The binder covered a patch of a Vibrio WYL domain-containing protein where a helical stretch lay beside strands and loops, offering a mixture of nonpolar, polar and charged side chains.

The target sequence was: MAGWRSDVELITPVEVVIQIRGRIADAFFNESTSHDFRVLKVMDSGDVLACNQTNNIPHLLRQLKAWLPDAEVLSPDWLRYQLKQELQIYLNTVM

The starting binder, a 112-residue nanobody, was: EVQLVESGGGLVQAGGSLRLSCVASGIILKNRLLAWYRQPPGNERDWVATIKRERKAYADSVKGRFTVSRDNAKNTLYLQMNSLEPEDTATYYCWDKKDNIWGQGTLVTVSS

Predicted starting complex, target first:
Amino acid sequence: MAGWRSDVELITPVEVVIQIRGRIADAFFNESTSHDFRVLKVMDSGDVLACNQTNNIPHLLRQLKAWLPDAEVLSPDWLRYQLKQELQIYLNTVM
Amino acid sequence: EVQLVESGGGLVQAGGSLRLSCVASGIILKNRLLAWYRQPPGNERDWVATIKRERKAYADSVKGRFTVSRDNAKNTLYLQMNSLEPEDTATYYCWDKKDNIWGQGTLVTVSS
Repeated sequence: MAGWRSDVELITPVEVVIQIRGRIADAFFNESTSHDFRVLKVMDSGDVLACNQTNNIPHLLRQLKAWLPDAEVLSPDWLRYQLKQELQIYLNTVM
Repeated sequence: EVQLVESGGGLVQAGGSLRLSCVASGIILKNRLLAWYRQPPGNERDWVATIKRERKAYADSVKGRFTVSRDNAKNTLYLQMNSLEPEDTATYYCWDKKDNIWGQGTLVTVSS
């Protein structure tokens, strides 16, 4: 049965909006993997607002985890919550 | 002393073009994350465009009309503005993220 799992691609691409903290903005702009993201705004704090239209959520989550704690999912809420849950599970496993 | 100095602003008819320059002294612009912002009269400062090495990003409102570029030999950041509209009227500022340095601004007025 094809269904929702972290490894299953979506039929319809999802627009994911993230915020990157200013302290890693230079590195974000240098990294080739960040080119999947379209820059929506650079704030005068240095933070970067960016979006990615994707139907490969597992790949996106791996990218986001590489930028933690300096990346935050702003939308969609279900993805923001999914990432939070995955991190909570990790924290419960390791003190 | 580190300075960013904008120039090239002025009055232009709607549909016209202008090129803004931002000349840096005291720092080398190469490889820096640089941006243009604009502040419309009576409004907050808005992001316009960013350049870092070869990567460029633009606000949706200017995409396709504005081009950011850098001439390393002249240590100068540029903003080419085409198909100008009255809503582009603003004071334009250049910004260097690394040292958080702003220029004094150059006024662009687009008449209808």

Numbering runs sequentially along each chain, without an antibody numbering scheme. All structures and outcomes were computed, and none was confirmed by experiment. Every swap was made in the binder, and each mutant was compared with the parent sequence, the best design up to that point.

## Mutant 1: Lys97Asn

Lys97Asn was predicted to weaken binding greatly. In CDR3, the lysine had touched target Gly22 and Ala25, hydrogen-bonded to the Gly22 backbone and formed a salt bridge with Asp26. Shorter, neutral asparagine probably could not replace those interactions, although the mutant gave no reliable pose to inspect.

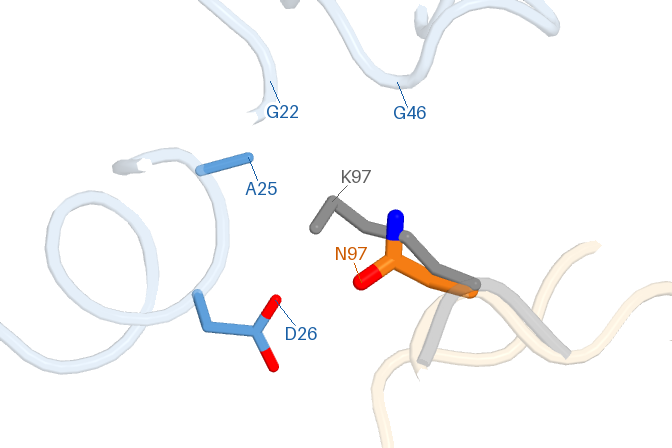
Lys97Asn is overlaid on the parent's pose, with the old side chain gray, the new one orange, and target residues including Gly22, Ala25 and Asp26 blue. Here and below, any dashes link polar atoms that lie close in one sampled model; only those that persist from model to model count as bonds in the text.

## Mutant 2: Arg53Ser + Arg55Glu

Arg53Ser + Arg55Glu was predicted to be very harmful. In CDR2, Arg53 had only grazed target Asn30, whereas Arg55 had packed against Phe29 and His35 and hydrogen-bonded to Ser34 and the Phe37 backbone. Glutamate cannot donate such bonds, making it the likelier cause, but the swaps were not separated.

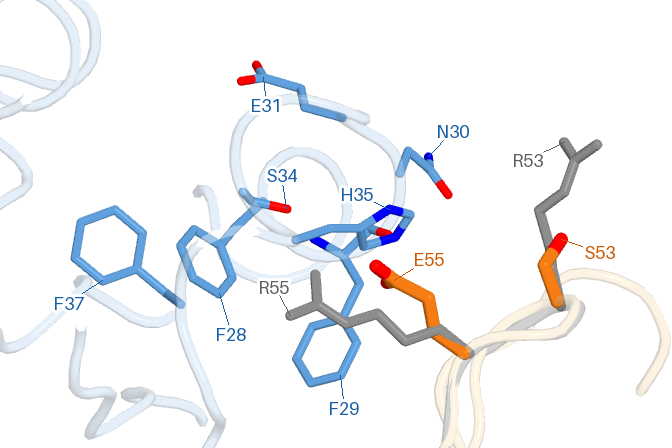
Arg53Ser + Arg55Glu is overlaid on the parent's pose near target Phe29, Asn30, Ser34, His35 and Phe37.

## Mutant 3: Leu33Met + Lys52Asn

Leu33Met + Lys52Asn was predicted to strengthen binding. Flexible methionine in CDR1 kept leucine's contacts with target Ala25, Asp26 and Phe29 and also reached Val42. In CDR2, Asn52 stayed against Phe29 but traded the salt bridge with Asp26 for a hydrogen bond to its backbone. Binder Arg53 also settled against Asn30, and Ala57 against Phe29. A closer fit may explain the gain, though neither swap could be credited alone. Both entered the parent sequence.

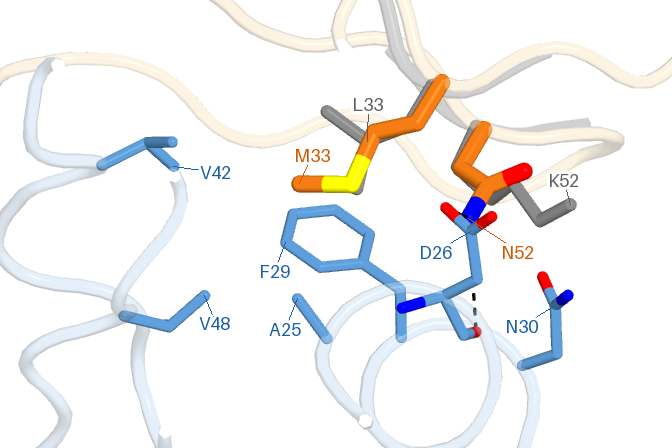
Leu33Met + Lys52Asn is shown with target Ala25, Asp26, Phe29, Asn30 and Val42.

## Mutant 4: Asn52Leu + Ala57Thr

Asn52Leu + Ala57Thr was predicted to diminish binding sharply. Leucine's side chain could not reproduce asparagine's hydrogen bond to target Asp26, while threonine brought a hydroxyl to a CDR2 position facing nonpolar Phe29 and Val39. Either mismatch could have mattered, and the placement was too uncertain to tell.

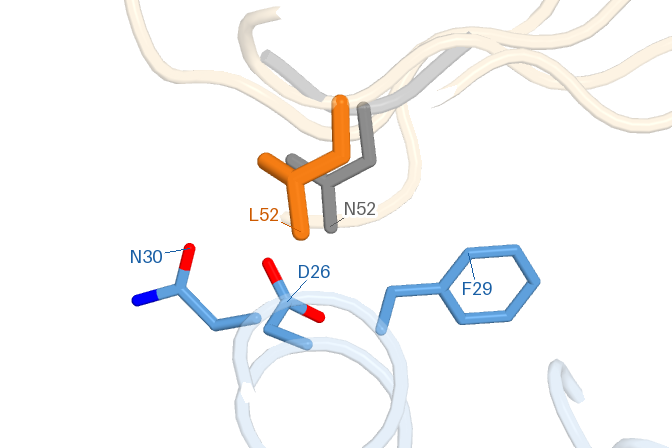
Asn52Leu is shown beside target Asp26, Phe29 and Asn30.

## Mutant 5: Arg55Phe

Arg55Phe was predicted to weaken binding severely, and no dependable pose emerged. A phenyl ring might pack against target Phe29 and His35, but it cannot make arginine's hydrogen bonds to Ser34 and the Phe37 backbone. This single swap suggested that packing alone was insufficient here.

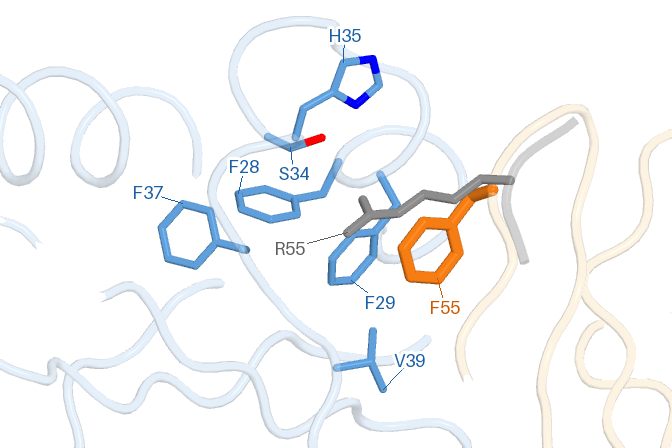
Arg55Phe is shown among target Phe29, Ser34, His35 and Phe37.

## Mutant 6: Arg55Ser + Tyr58Ser

For Arg55Ser + Tyr58Ser, the prediction was a steep loss of binding. Serine can donate a hydrogen bond, but was probably too short to reach Arg55's partners. Tyr58, also in CDR2, had merely brushed target Val39, although its removal may have contributed.

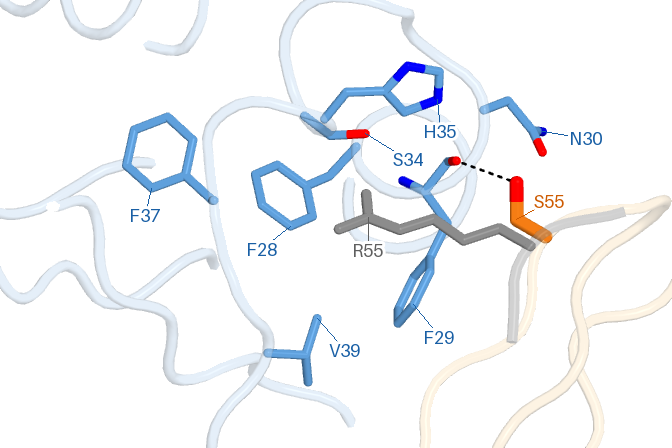
Arg55Ser is shown near target Phe29, Ser34, His35 and Phe37.

## Mutant 7: Thr50Trp + Arg53Thr

Thr50Trp + Arg53Thr was predicted to be highly harmful. Thr50 in CDR2 had rested on target Phe29, and Arg53 on Asn30. Tryptophan may have crowded the first site, or threonine served poorly at the second; with no trustworthy pose, the cause stayed open.

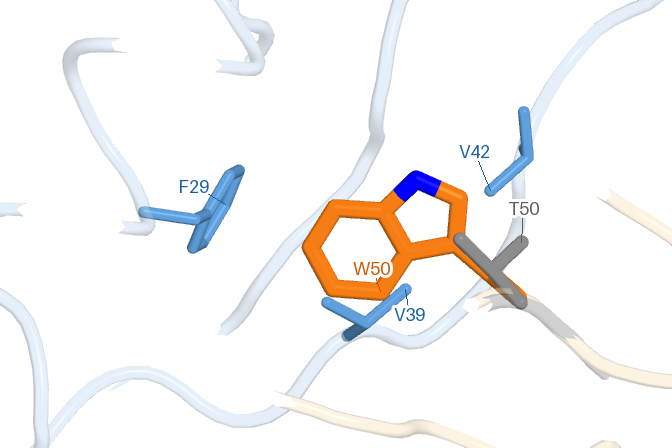
Thr50Trp is shown with target Phe29, Val39 and Val42.

## Mutant 8: Arg53Lys

Arg53Lys was predicted to be harmless, with no clear gain. Lysine lay against target Asn30 as arginine had, suggesting that another long, positive side chain would serve. The parent sequence kept arginine.

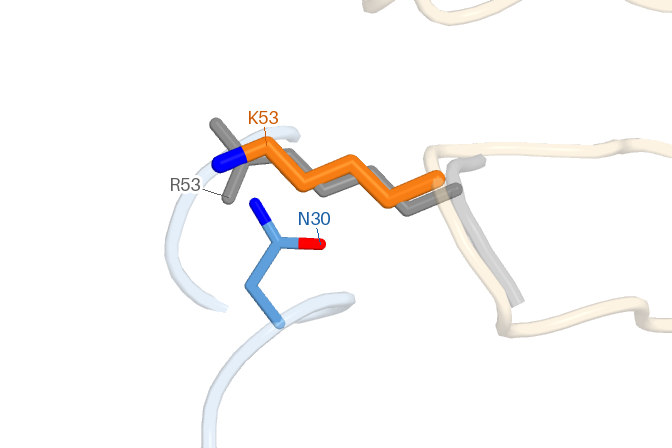
Arg53Lys is shown next to target Asn30.

## Mutant 9: Asn52Gly + Ala57Val

Asn52Gly + Ala57Val was predicted to leave binding about the same. Glycine lost the hydrogen bond to target Asp26 and only skimmed Phe29 and Asn30, while valine kept alanine's contacts with Phe29 and Val39. The binder's Arg53 gained a backbone hydrogen bond with Asn30, and Lys97 packed against Asp26, perhaps compensating. Asn52 thus seemed dispensable in this setting, but neither swap was kept.

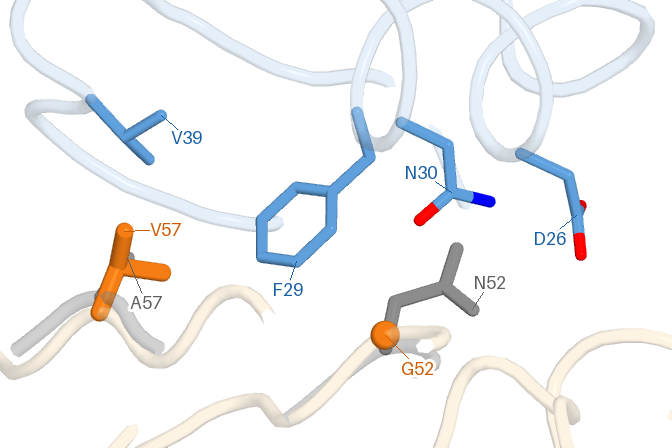
Asn52Gly + Ala57Val is shown with target Asp26, Phe29, Asn30 and Val39.

## Mutant 10: Arg55Trp + Lys97Ser

Arg55Trp + Lys97Ser was predicted to diminish binding drastically. The pair removed both the arginine's hydrogen bonds around target Ser34 and the lysine's contacts with Gly22 and Ala25. Each position had already proved sensitive alone, so either could explain why the binder had no convincing placement.

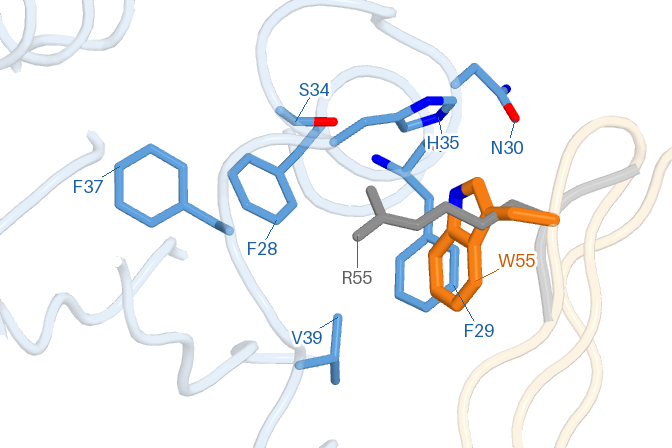
Arg55Trp is overlaid on the parent's pose among target Phe29, Ser34, His35 and Phe37.

## Mutant 11: Glu54Val

Glu54Val was predicted to boost binding. The CDR2 glutamate had made no lasting contact, whereas valine packed against target Asn30, and binder Asn52 gained a hydrogen bond to that residue. Met33 lost its contact with target Val42, and Arg53 its packing against Asn30. A compact, uncharged side chain apparently suited this part of the helix better, and Val54 joined the parent sequence.

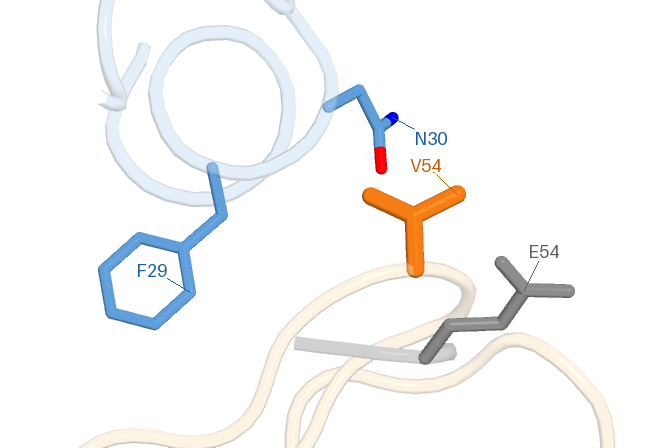
Glu54Val is shown beside target Phe29 and Asn30.

## Mutant 12: Thr50Ser

Thr50Ser was predicted to weaken binding greatly, leaving the pose uncertain. Threonine had touched target Phe29, and serine differs only in lacking a methyl group. That group may have filled a small space or steadied the binder's strand, though one contact hardly explained so large an effect.

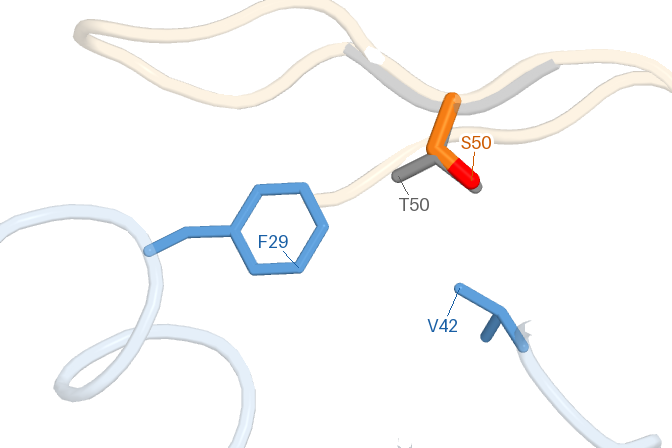
Thr50Ser is overlaid on the parent's pose near target Phe29 and Val42.

## Mutant 13: Arg55Tyr

Arg55Tyr was predicted to be very harmful. Arginine had bonded to the target's Ser34 side chain and the backbones of Ser34 and Phe37. One hydroxyl on a rigid ring was presumably a poor substitute for several donors on a flexible, charged chain.

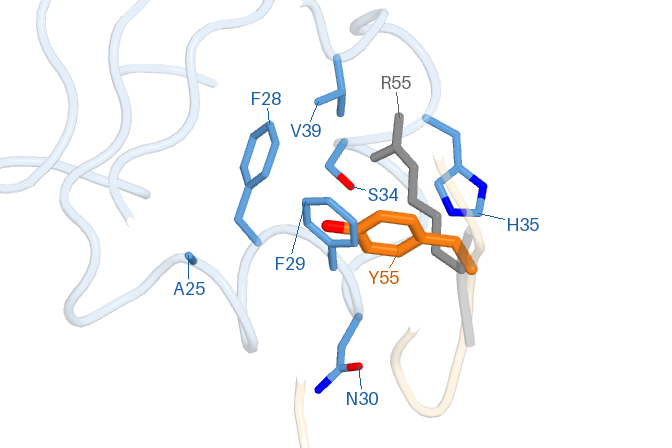
Arg55Tyr is overlaid on the parent's pose among target Phe29, Ser34 and His35.

## Mutant 14: Ala57Val + Trp95Ser

Ala57Val + Trp95Ser was predicted to be helpful. Valine brought more nonpolar surface to the same target partners, Phe29 and Val39. In CDR3, tryptophan had only grazed Val42, Asp44 and Gly46, and serine made no persistent contact.

Elsewhere, framework Tyr37 gained packing against target Met43 and Asp44, Thr50 shifted from Phe29 to Val42, and Asn52 lost its Phe29 contact. Binder Lys63 also no longer sat close to the like-charged target Arg38. Removing the bulky ring may have let the binder reseat, but neither swap was tested alone. Both were carried forward.

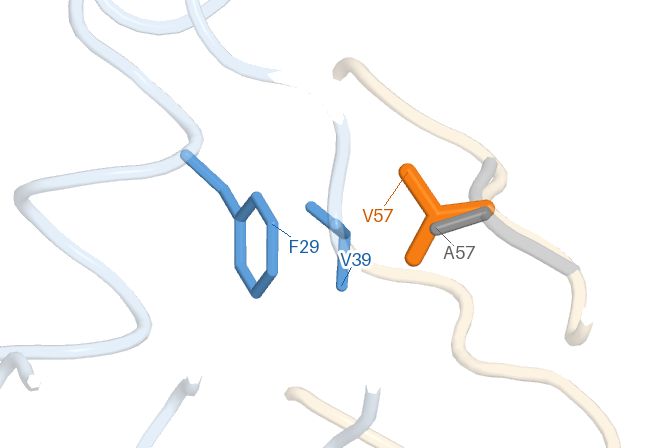
Ala57Val is shown against target Phe29 and Val39.

## Mutant 15: Arg53Tyr

Arg53Tyr was predicted to diminish binding sharply. Arginine had made only slight contact with target Asn30, so the contacts did not explain the result. Since lysine had been tolerated, charge or flexibility may have mattered.

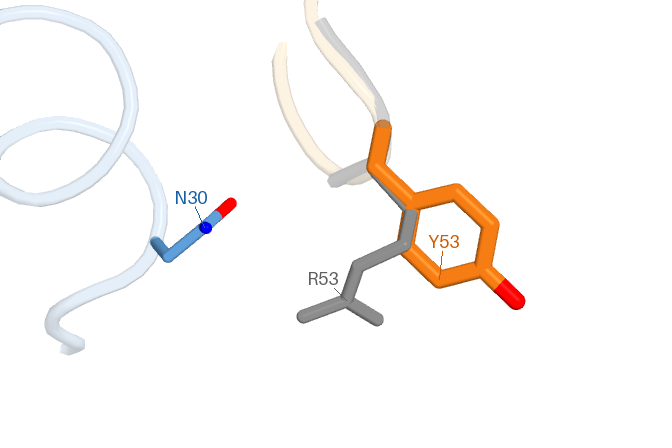
Arg53Tyr is overlaid on the parent's pose beside target Asn30.

## Mutant 16: Val54Thr + Val57Leu

Val54Thr + Val57Leu was predicted to make little difference to binding. Threonine replaced packing against target Asn30 with hydrogen bonds to Asn30 and the Phe29 backbone, while leucine still met Phe29 and Val39. However, binder Thr50 lost its Val42 contact and Arg55 its bond to the Phe37 backbone. Gains and losses may have cancelled, and the parent sequence stood.

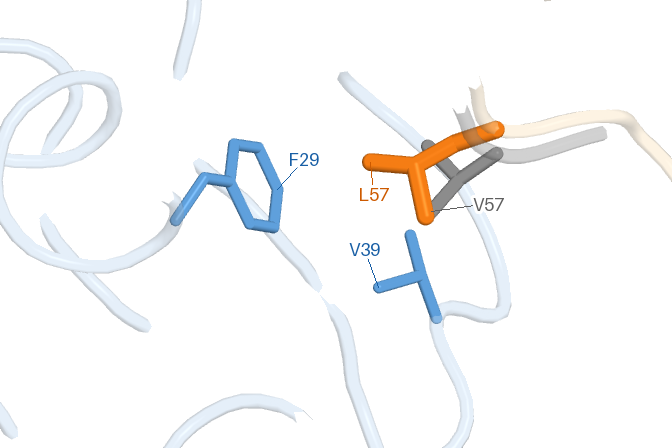
Val57Leu is shown against target Phe29 and Val39.

## The final design

Mutant 14 was the best overall. It carried Leu33Met + Lys52Asn + Glu54Val + Ala57Val + Trp95Ser and was predicted to bind far more strongly than the starting design, with a confidently modelled interface.

Its sequence was: EVQLVESGGGLVQAGGSLRLSCVASGIILKNRMLAWYRQPPGNERDWVATINRVRKVYADSVKGRFTVSRDNAKNTLYLQMNSLEPEDTATYYCSDKKDNIWGQGTLVTVSS

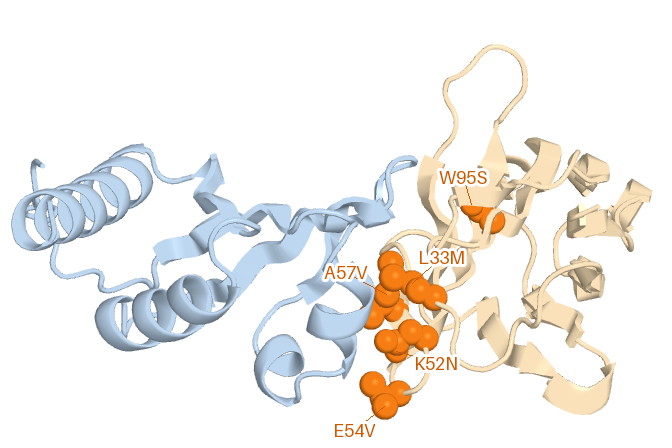
The whole final complex is shown with the target pale blue, the binder pale orange and the changed side chains as orange spheres.

## What the target wanted

The predictions favored nonpolar cover for target Phe29, Val39 and Val42, supplied in the final binder by Met33, Thr50 and Val57. Beside target Asp26 and Asn30, they favored hydrogen-bonding Asn52 and a compact, uncharged residue at 54. Binder position 55 called for arginine, packing against Phe29 and His35 while bonding to Ser34 and Phe37. Long, positive side chains were preferred at 53 and 97, although Lys97 ended up bonding to the target's Asp44 backbone. Small serine was accommodated at 95.

The framework, never varied, carried much of the remaining interface. Binder Trp47 lay along target Val39 to Val42, Tyr37 bonded to the strand's backbone, and Trp102 touched Asp44. Binder Arg45 and Asp60 formed salt bridges with target Asp44 and Arg38, respectively.

The predictions argued against replacing Arg55, shortening Lys97, trimming Thr50 to serine or putting tyrosine at 53, even though the last two positions made only modest contact with the target.